# A Minibinder for the E9imm Peptide

A tryptophan projected from a loop at one side of the binding site on the target, the E9imm peptide from Actinomycetes. Beside it lay helices bearing both acidic and hydrophobic residues. All complexes described here were modeled, and the binding outcomes were predicted from them rather than measured.

Target sequence: MGDHEALGRDELVGIVRQLQEAKGTEQEQDRLLEVLLANVPDPNVSDLIYWPVSTLTPEEIVDRALAYRPFTL

Starting binder, 74 residues: LSRRKLLEHRVVRAMKRAVIALKEEYRGMGVSPEFIVDLAMELAWEELSPEERRVFKEIEPQFYKFFVNQLREQ

Co-folded model of the target and the binder:
Amino acid sequence: MGDHEALGRDELVGIVRQLQEAKGTEQEQDRLLEVLLANVPDPNVSDLIYWPVSTLTPEEIVDRALAYRPFTL
Amino acid sequence: LSRRKLLEHRVVRAMKRAVIALKEEYRGMGVSPEFIVDLAMELAWEELSPEERRVFKEIEPQFYKFFVNQLREQ
Repeated sequence: MGDHEALGRDELVGIVRQLQEAKGTEQEQDRLLEVLLANVPDPNVSDLIYWPVSTLTPEEIVDRALAYRPFTL
Repeated sequence: LSRRKLLEHRVVRAMKRAVIALKEEYRGMGVSPEFIVDLAMELAWEELSPEERRVFKEIEPQFYKFFVNQLREQ
């Protein structure tokens, strides 16, 4: 079970795309979200997918989630 | 991820599936965003477990406004 190396940007984009499409079983969607949360610093990335203020591409979501900086300013 | 947050995501996903399907079905018929969301809520409700239905009722005001606004931005 030591197969969780950090996912690259392209893998994360693919995961977000699948989440935005909302296809497959709820268990599959829950698993995809768990993988995303484990691989980006933004703890609220699911809000960008399910409650977006504006329509975002999967690339924009991943880039925001990876650039997330808690209390650094 | 909390149990509550998980259930919220499942409710929103059921709504997303219903809205997507109804948008396509009613394409070109001039129906309002509210018409689509009202019908989507009936479809989504049928998919949900009792636990998910309780959450549905609690977050309904928020997702109603959210989906109506999304459809208007088309």

The binder's helix 1 lay against the target's helices, with Arg10, Arg13 and Arg17 facing an acidic patch formed by target Glu26 and Asp30. From helix 3, binder Gln62, Phe63 and Phe66 gathered around the loop tryptophan, Trp51. Each variant was made from, and compared with, the best design at that point, called the parent. All replacements were in the binder.

## The tryptophan and the acidic patch

Phe63Leu ranked higher than the starting design and became the parent. Leucine rested against target Trp51, just as phenylalanine had. The smaller, branched side chain may have fitted the indole ring more comfortably, although the unchanged contact did not itself explain the gain.

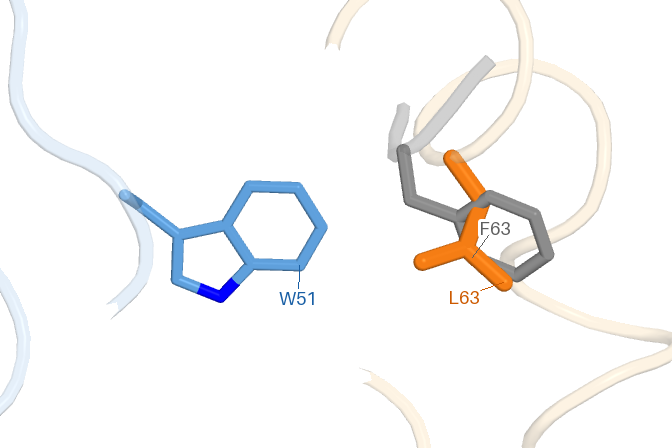
Phe63Leu beside target Trp51, with the old side chain in gray, the new one in orange and the target residue in blue. The close-ups each come from a single predicted structure, whose polar contacts are dashed; some don't hold up in repeat predictions, and the text doesn't count them.

With Arg10Tyr, predicted affinity decreased sharply. The arginine had lain along target Glu26 and formed a salt bridge with Asp30, a charge pairing that neutral tyrosine could not supply. That loss was a likely cause, but the variant could not be placed reliably on the target.

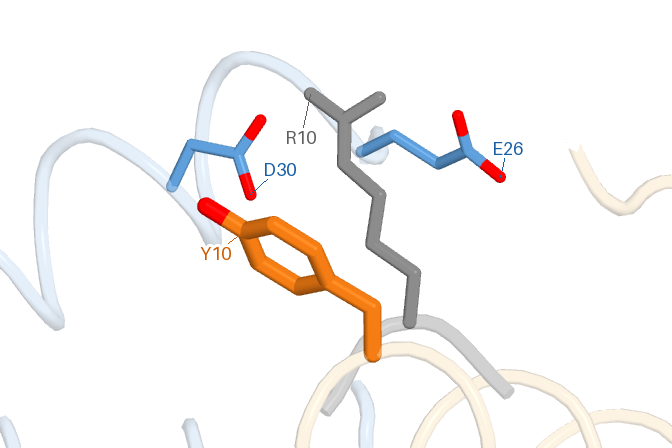
Arg10Tyr with target Glu26 and Asp30.

Arg13His + Phe66Leu ranked far lower than the parent and gave no dependable model of the complex. Arg13 had bridged target Glu26 and Asp30, hydrogen-bonded to Tyr50 and pressed against Ala22, Gln29 and Tyr50, while Phe66 had covered target Trp51 and Pro52. Histidine, shorter and mostly uncharged, seemed a poor substitute for arginine, but this variant alone could not separate the two replacements.

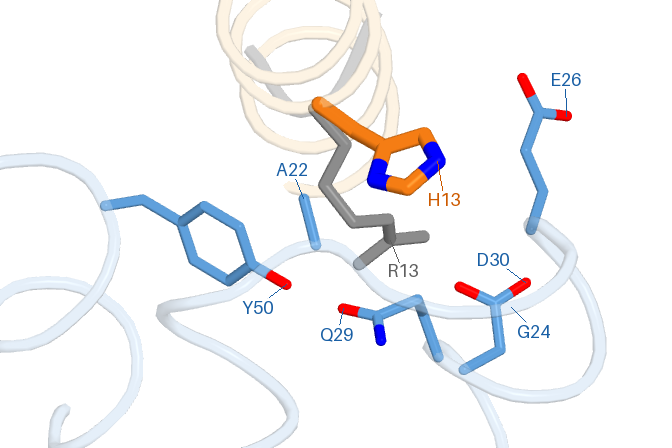
Arg13His among target Ala22, Glu26, Gln29, Asp30 and Tyr50.

Arg10Ser + Ile59Met also brought a large decrease in predicted affinity, and its bound position was uncertain. Ile59, in helix 3, had only grazed target Trp51. Serine lacked the length and charge with which Arg10 had reached target Asp30, which made it the likelier cause, though methionine may have contributed.

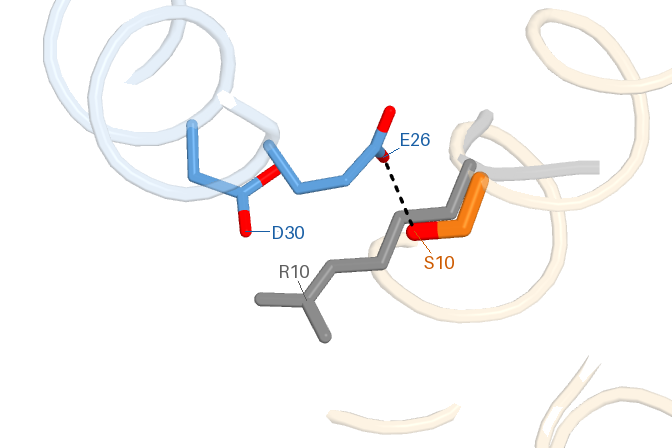
Arg10Ser with target Glu26 and Asp30.

Glu60Asp + Phe66Leu ranked far higher, and both replacements were carried forward. Neither acid at position 60 in helix 3 engaged the target steadily, and Leu66 kept the contacts with target Trp51 and Pro52. Elsewhere, binder Glu73 gained hydrogen bonds to the backbone and side chain of target Thr55, while binder Leu1 left target Leu37. A smaller residue at position 66 may have let helix 3 settle against the loop, but neither replacement was tested alone. The result also pointed to Arg13His as the trouble in the earlier pair containing Phe66Leu.

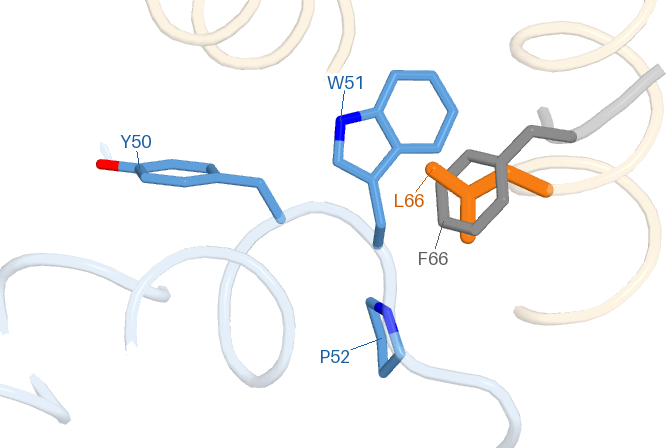
Phe66Leu beside target Tyr50, Trp51 and Pro52.

Arg13Phe decreased predicted affinity greatly relative to this new parent. The ring lay against target Ala22, Thr25, Glu26 and Gln29, but made no salt bridges and no longer touched Tyr50. Binder Arg17 also lost its pairing with target Glu26, binder Glu52 came close to that same acid, and binder Glu73 lost its backbone hydrogen bond to target Thr55. Nonpolar bulk apparently could not replace arginine's charged, hydrogen-bonding tip.

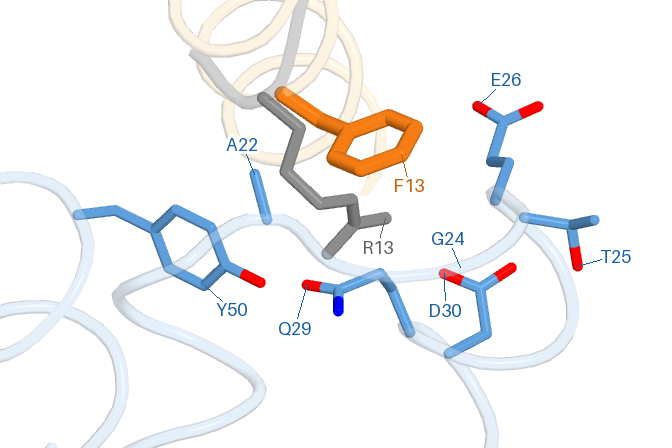
Arg13Phe among target Ala22, Thr25, Glu26, Gln29, Asp30 and Tyr50.

## The loops around the site

The Glu8Ile variant ranked far lower than the parent. Glu8, in helix 1, had only brushed target Trp51, and isoleucine made no lasting contact with the target. Binder Leu66 also slipped off target Pro52. These small changes did not account for so large an effect; one possibility was that isoleucine, branched at its beta carbon, suited the helix less well.

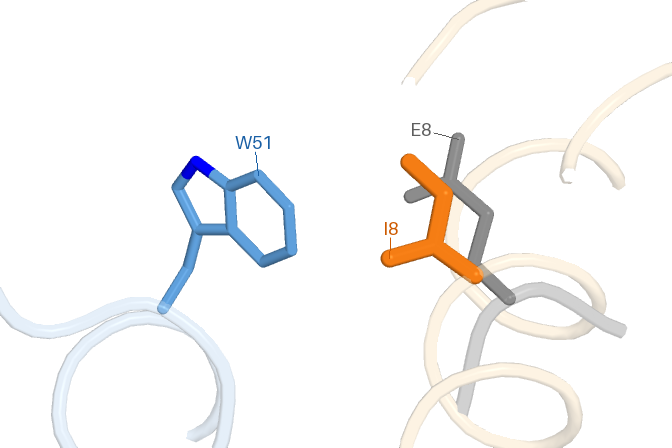
Glu8Ile near target Trp51.

For Glu73Asn, predicted affinity decreased. The glutamate had reached from the end of helix 3 to hydrogen-bond with target Thr55, whereas the shorter, neutral asparagine found no regular partner. Binder Leu66 lost target Pro52, and binder Leu1 returned to target Leu37. The pattern suggested that Glu73 helped tether helix 3 to the loop.

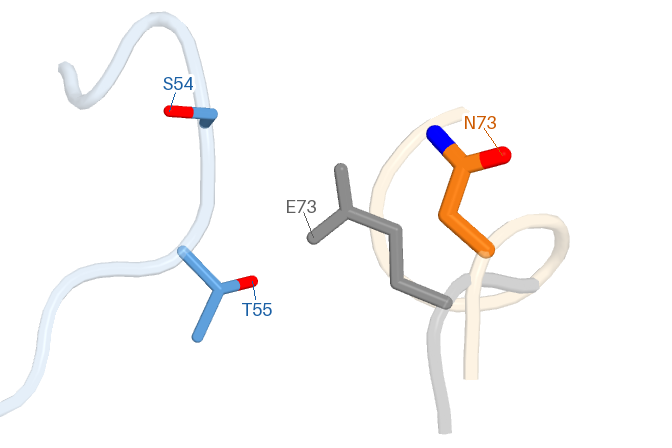
Glu73Asn with target Ser54 and Thr55.

Ile20Arg increased predicted affinity, and this variant became the parent. From helix 1, isoleucine had scarcely reached target Glu21. Arginine hydrogen-bonded to that residue's backbone and lay against Lys23 in the adjoining target loop. Its length and donor groups seemed to matter more than charge pairing, since no salt bridge formed. The gain came even though binder Leu66 lost touch with target Pro52.

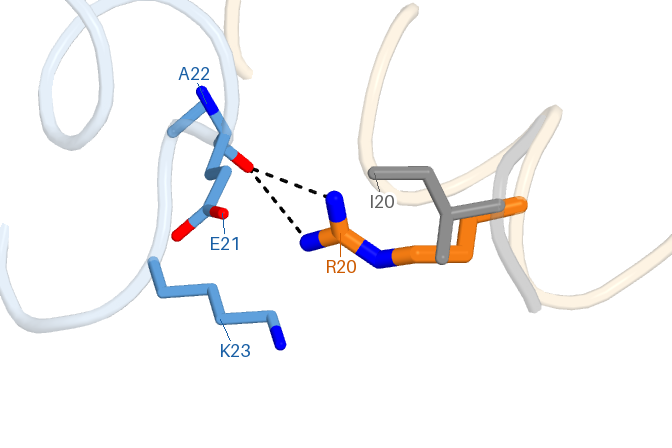
Ile20Arg beside target Glu21, Ala22 and Lys23.

Leu66Met left the ranking essentially unchanged, so leucine was retained. Methionine touched target Tyr50 as well as Trp51, and binder Glu8 gained a hydrogen bond to Trp51. Either aliphatic side chain appeared adequate beside the tryptophan, and the added contacts brought no clear predicted benefit.

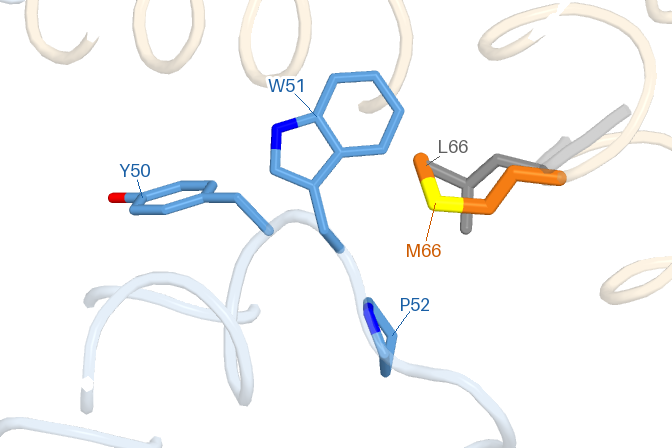
Leu66Met with target Tyr50, Trp51 and Pro52.

## The helical face and its surroundings

Arg17Tyr ranked far lower. The salt bridge to target Glu26 gave way to contact with Ala22 and hydrogen bonds to the backbone of Ala22 and Gly24. Binder Arg10 also stopped leaning on target Glu26, while binder Leu66 regained target Pro52. The new neutral contacts seemed insufficient to repay the loss of a positive charge at the acidic patch.

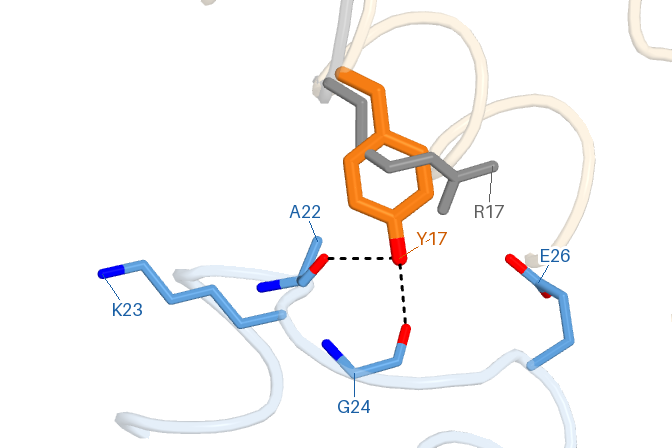
Arg17Tyr among target Ala22, Lys23, Gly24 and Glu26.

With His9Tyr, predicted affinity stayed about the same, and the parent was kept. Both rings, projecting from helix 1, sat against target Leu33, Ser46 and Tyr50 and hydrogen-bonded to Ser46. Tyrosine added a hydrogen bond to target Asp47, while binder Glu8 bonded to target Trp51 and binder Leu66 met target Pro52. The features the rings shared probably supplied what this position needed.

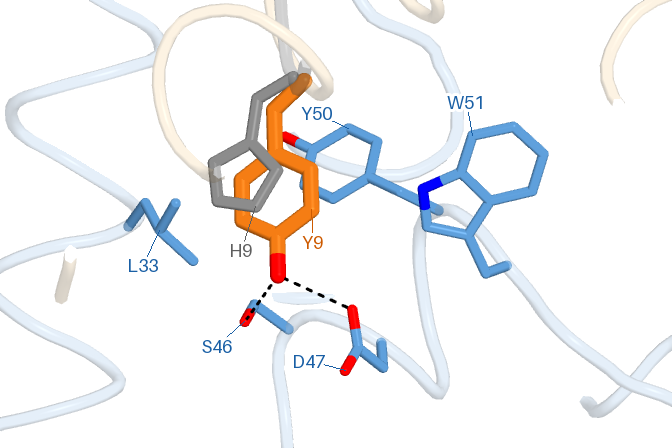
His9Tyr among target Leu33, Ser46, Asp47 and Tyr50.

Arg13Glu + Arg17His caused a steep decrease in predicted affinity, and no trustworthy binding arrangement emerged. Both arginines had formed salt bridges with target Glu26, and Arg13 with Asp30 as well. The variant removed those positive charges and introduced a negative one, so lost attraction and added repulsion were plausible causes. The share due to each replacement remained unknown.

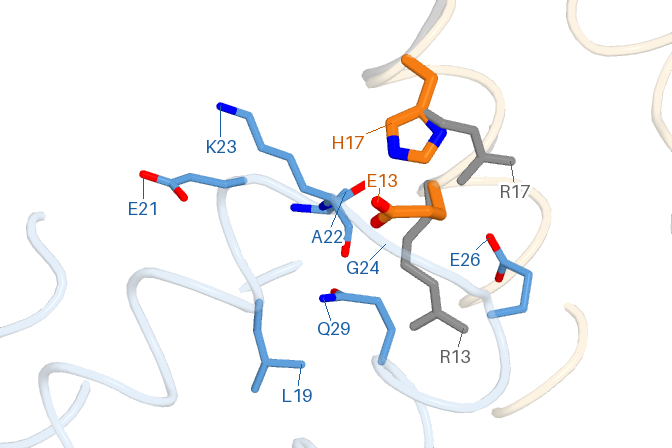
Arg13Glu + Arg17His, laid onto the parent's pose, near target Glu21, Ala22, Glu26 and Gln29.

Glu52Ala ranked about level with the parent and was not adopted. Neither side chain at this helix 3 position made persistent contact with the target. Removing a negative charge from the binder therefore seemed to offer little when that charge lay outside the interface.

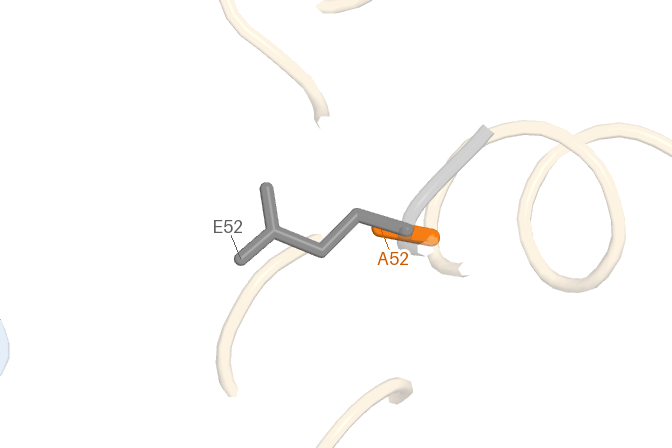
Glu52Ala, with no target residue close enough to be drawn.

Arg10Glu decreased predicted affinity by a wide margin. Glutamate still lay against target Glu26, but now held a negative charge close to both Glu26 and Asp30. Binder Arg13 and Arg17 lost their salt bridges to Glu26 too, suggesting that one charge reversal had disturbed the neighboring network. New contacts, including a hydrogen bond from binder Arg13 to target Gln29, did not compensate.

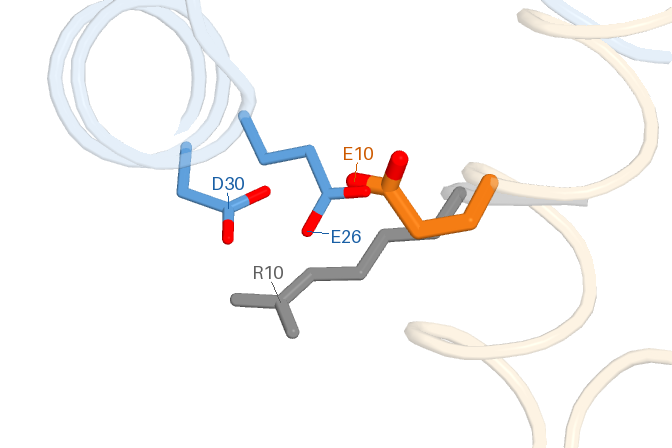
Arg10Glu with target Glu26 and Asp30.

Arg10Tyr + Glu73Asp ranked far lower than the parent. Tyrosine only skimmed target Asp30, and the shorter aspartate lost the hydrogen bond to target Thr55. Binder Arg13 gave up its contact with target Ala22 and its hydrogen bond to Tyr50, although binder Lys5, Glu8 and Lys16 gained contacts. Because each replacement removed a polar interaction, either could have contributed.

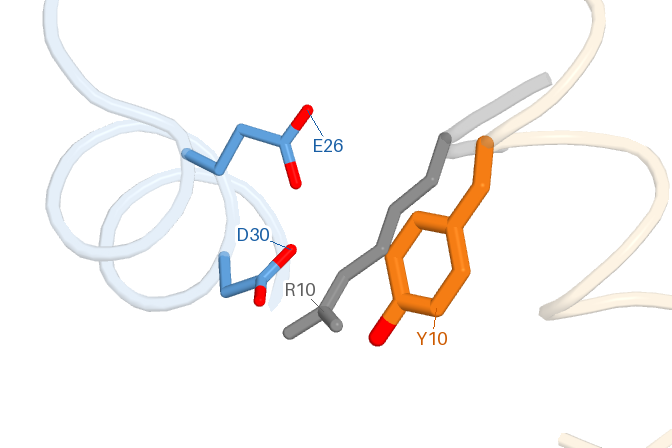
Arg10Tyr beside target Glu26 and Asp30.

Arg10Tyr alone, made in the same parent, likewise ranked far lower, so the large decrease did not require Glu73Asp. Tyrosine again made only glancing contact with target Asp30, and binder Arg13 lost target Ala22. Hydrogen bonds from binder Lys5 to target Asn44 and from binder Glu8 to target Trp51 failed to offset this. Together, the tyrosine, serine and glutamate variants suggested that position 10 needed a long, positively charged side chain.

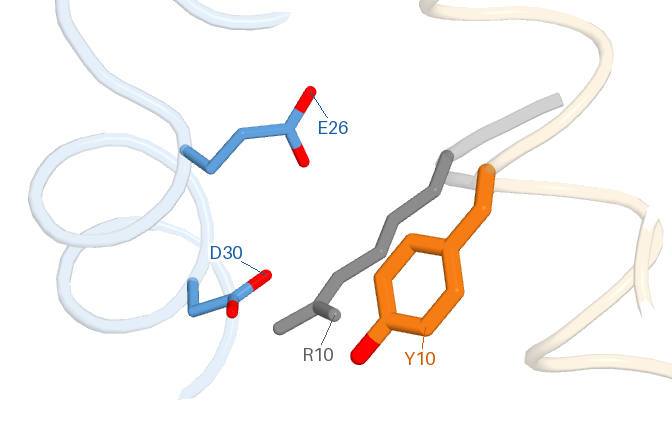
Arg10Tyr near target Glu26 and Asp30.

## The whole interface

The best design overall carried Ile20Arg + Glu60Asp + Phe63Leu + Phe66Leu. It ranked far higher than the starting binder, and its interface was predicted with confidence.

Final sequence: LSRRKLLEHRVVRAMKRAVRALKEEYRGMGVSPEFIVDLAMELAWEELSPEERRVFKEIDPQLYKLFVNQLREQ

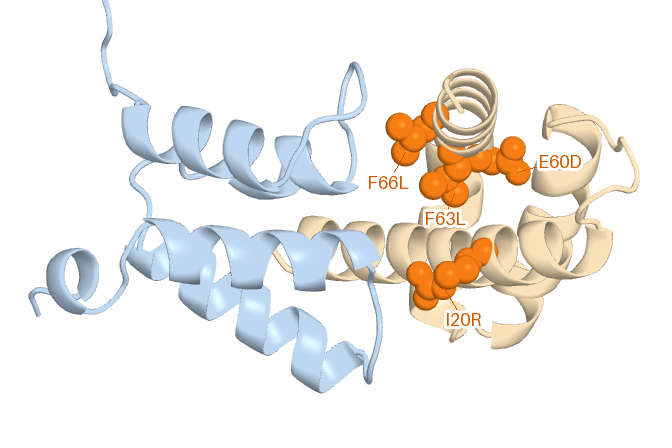
The whole final complex, with the target in pale blue, the binder in pale orange and side chains that differ from the start as orange spheres.

The predictions favored arginines at binder positions 10, 13 and 17, on successive helical turns facing target Glu26 and Asp30. Another arginine at position 20 extended this face to the backbone of target Glu21. Position 9 accepted histidine or tyrosine. Binder Lys5, Leu6, Val12 and Lys16 completed the contacts from helix 1 but were never varied.

Around target Trp51, the models favored aliphatic side chains of moderate size: leucine at binder position 63 and leucine or methionine at 66, alongside Ile59 and Gln62. They also favored glutamate at position 73, long enough to hydrogen-bond with target Thr55.

The changes to avoid, by these predictions, were neutral or acidic replacements of the arginines at the acidic patch, a shorter side chain at position 73, and isoleucine in place of Glu8. Extra contacts alone did not ensure higher predicted affinity, and none made up for a lost salt bridge to target Glu26 or Asp30.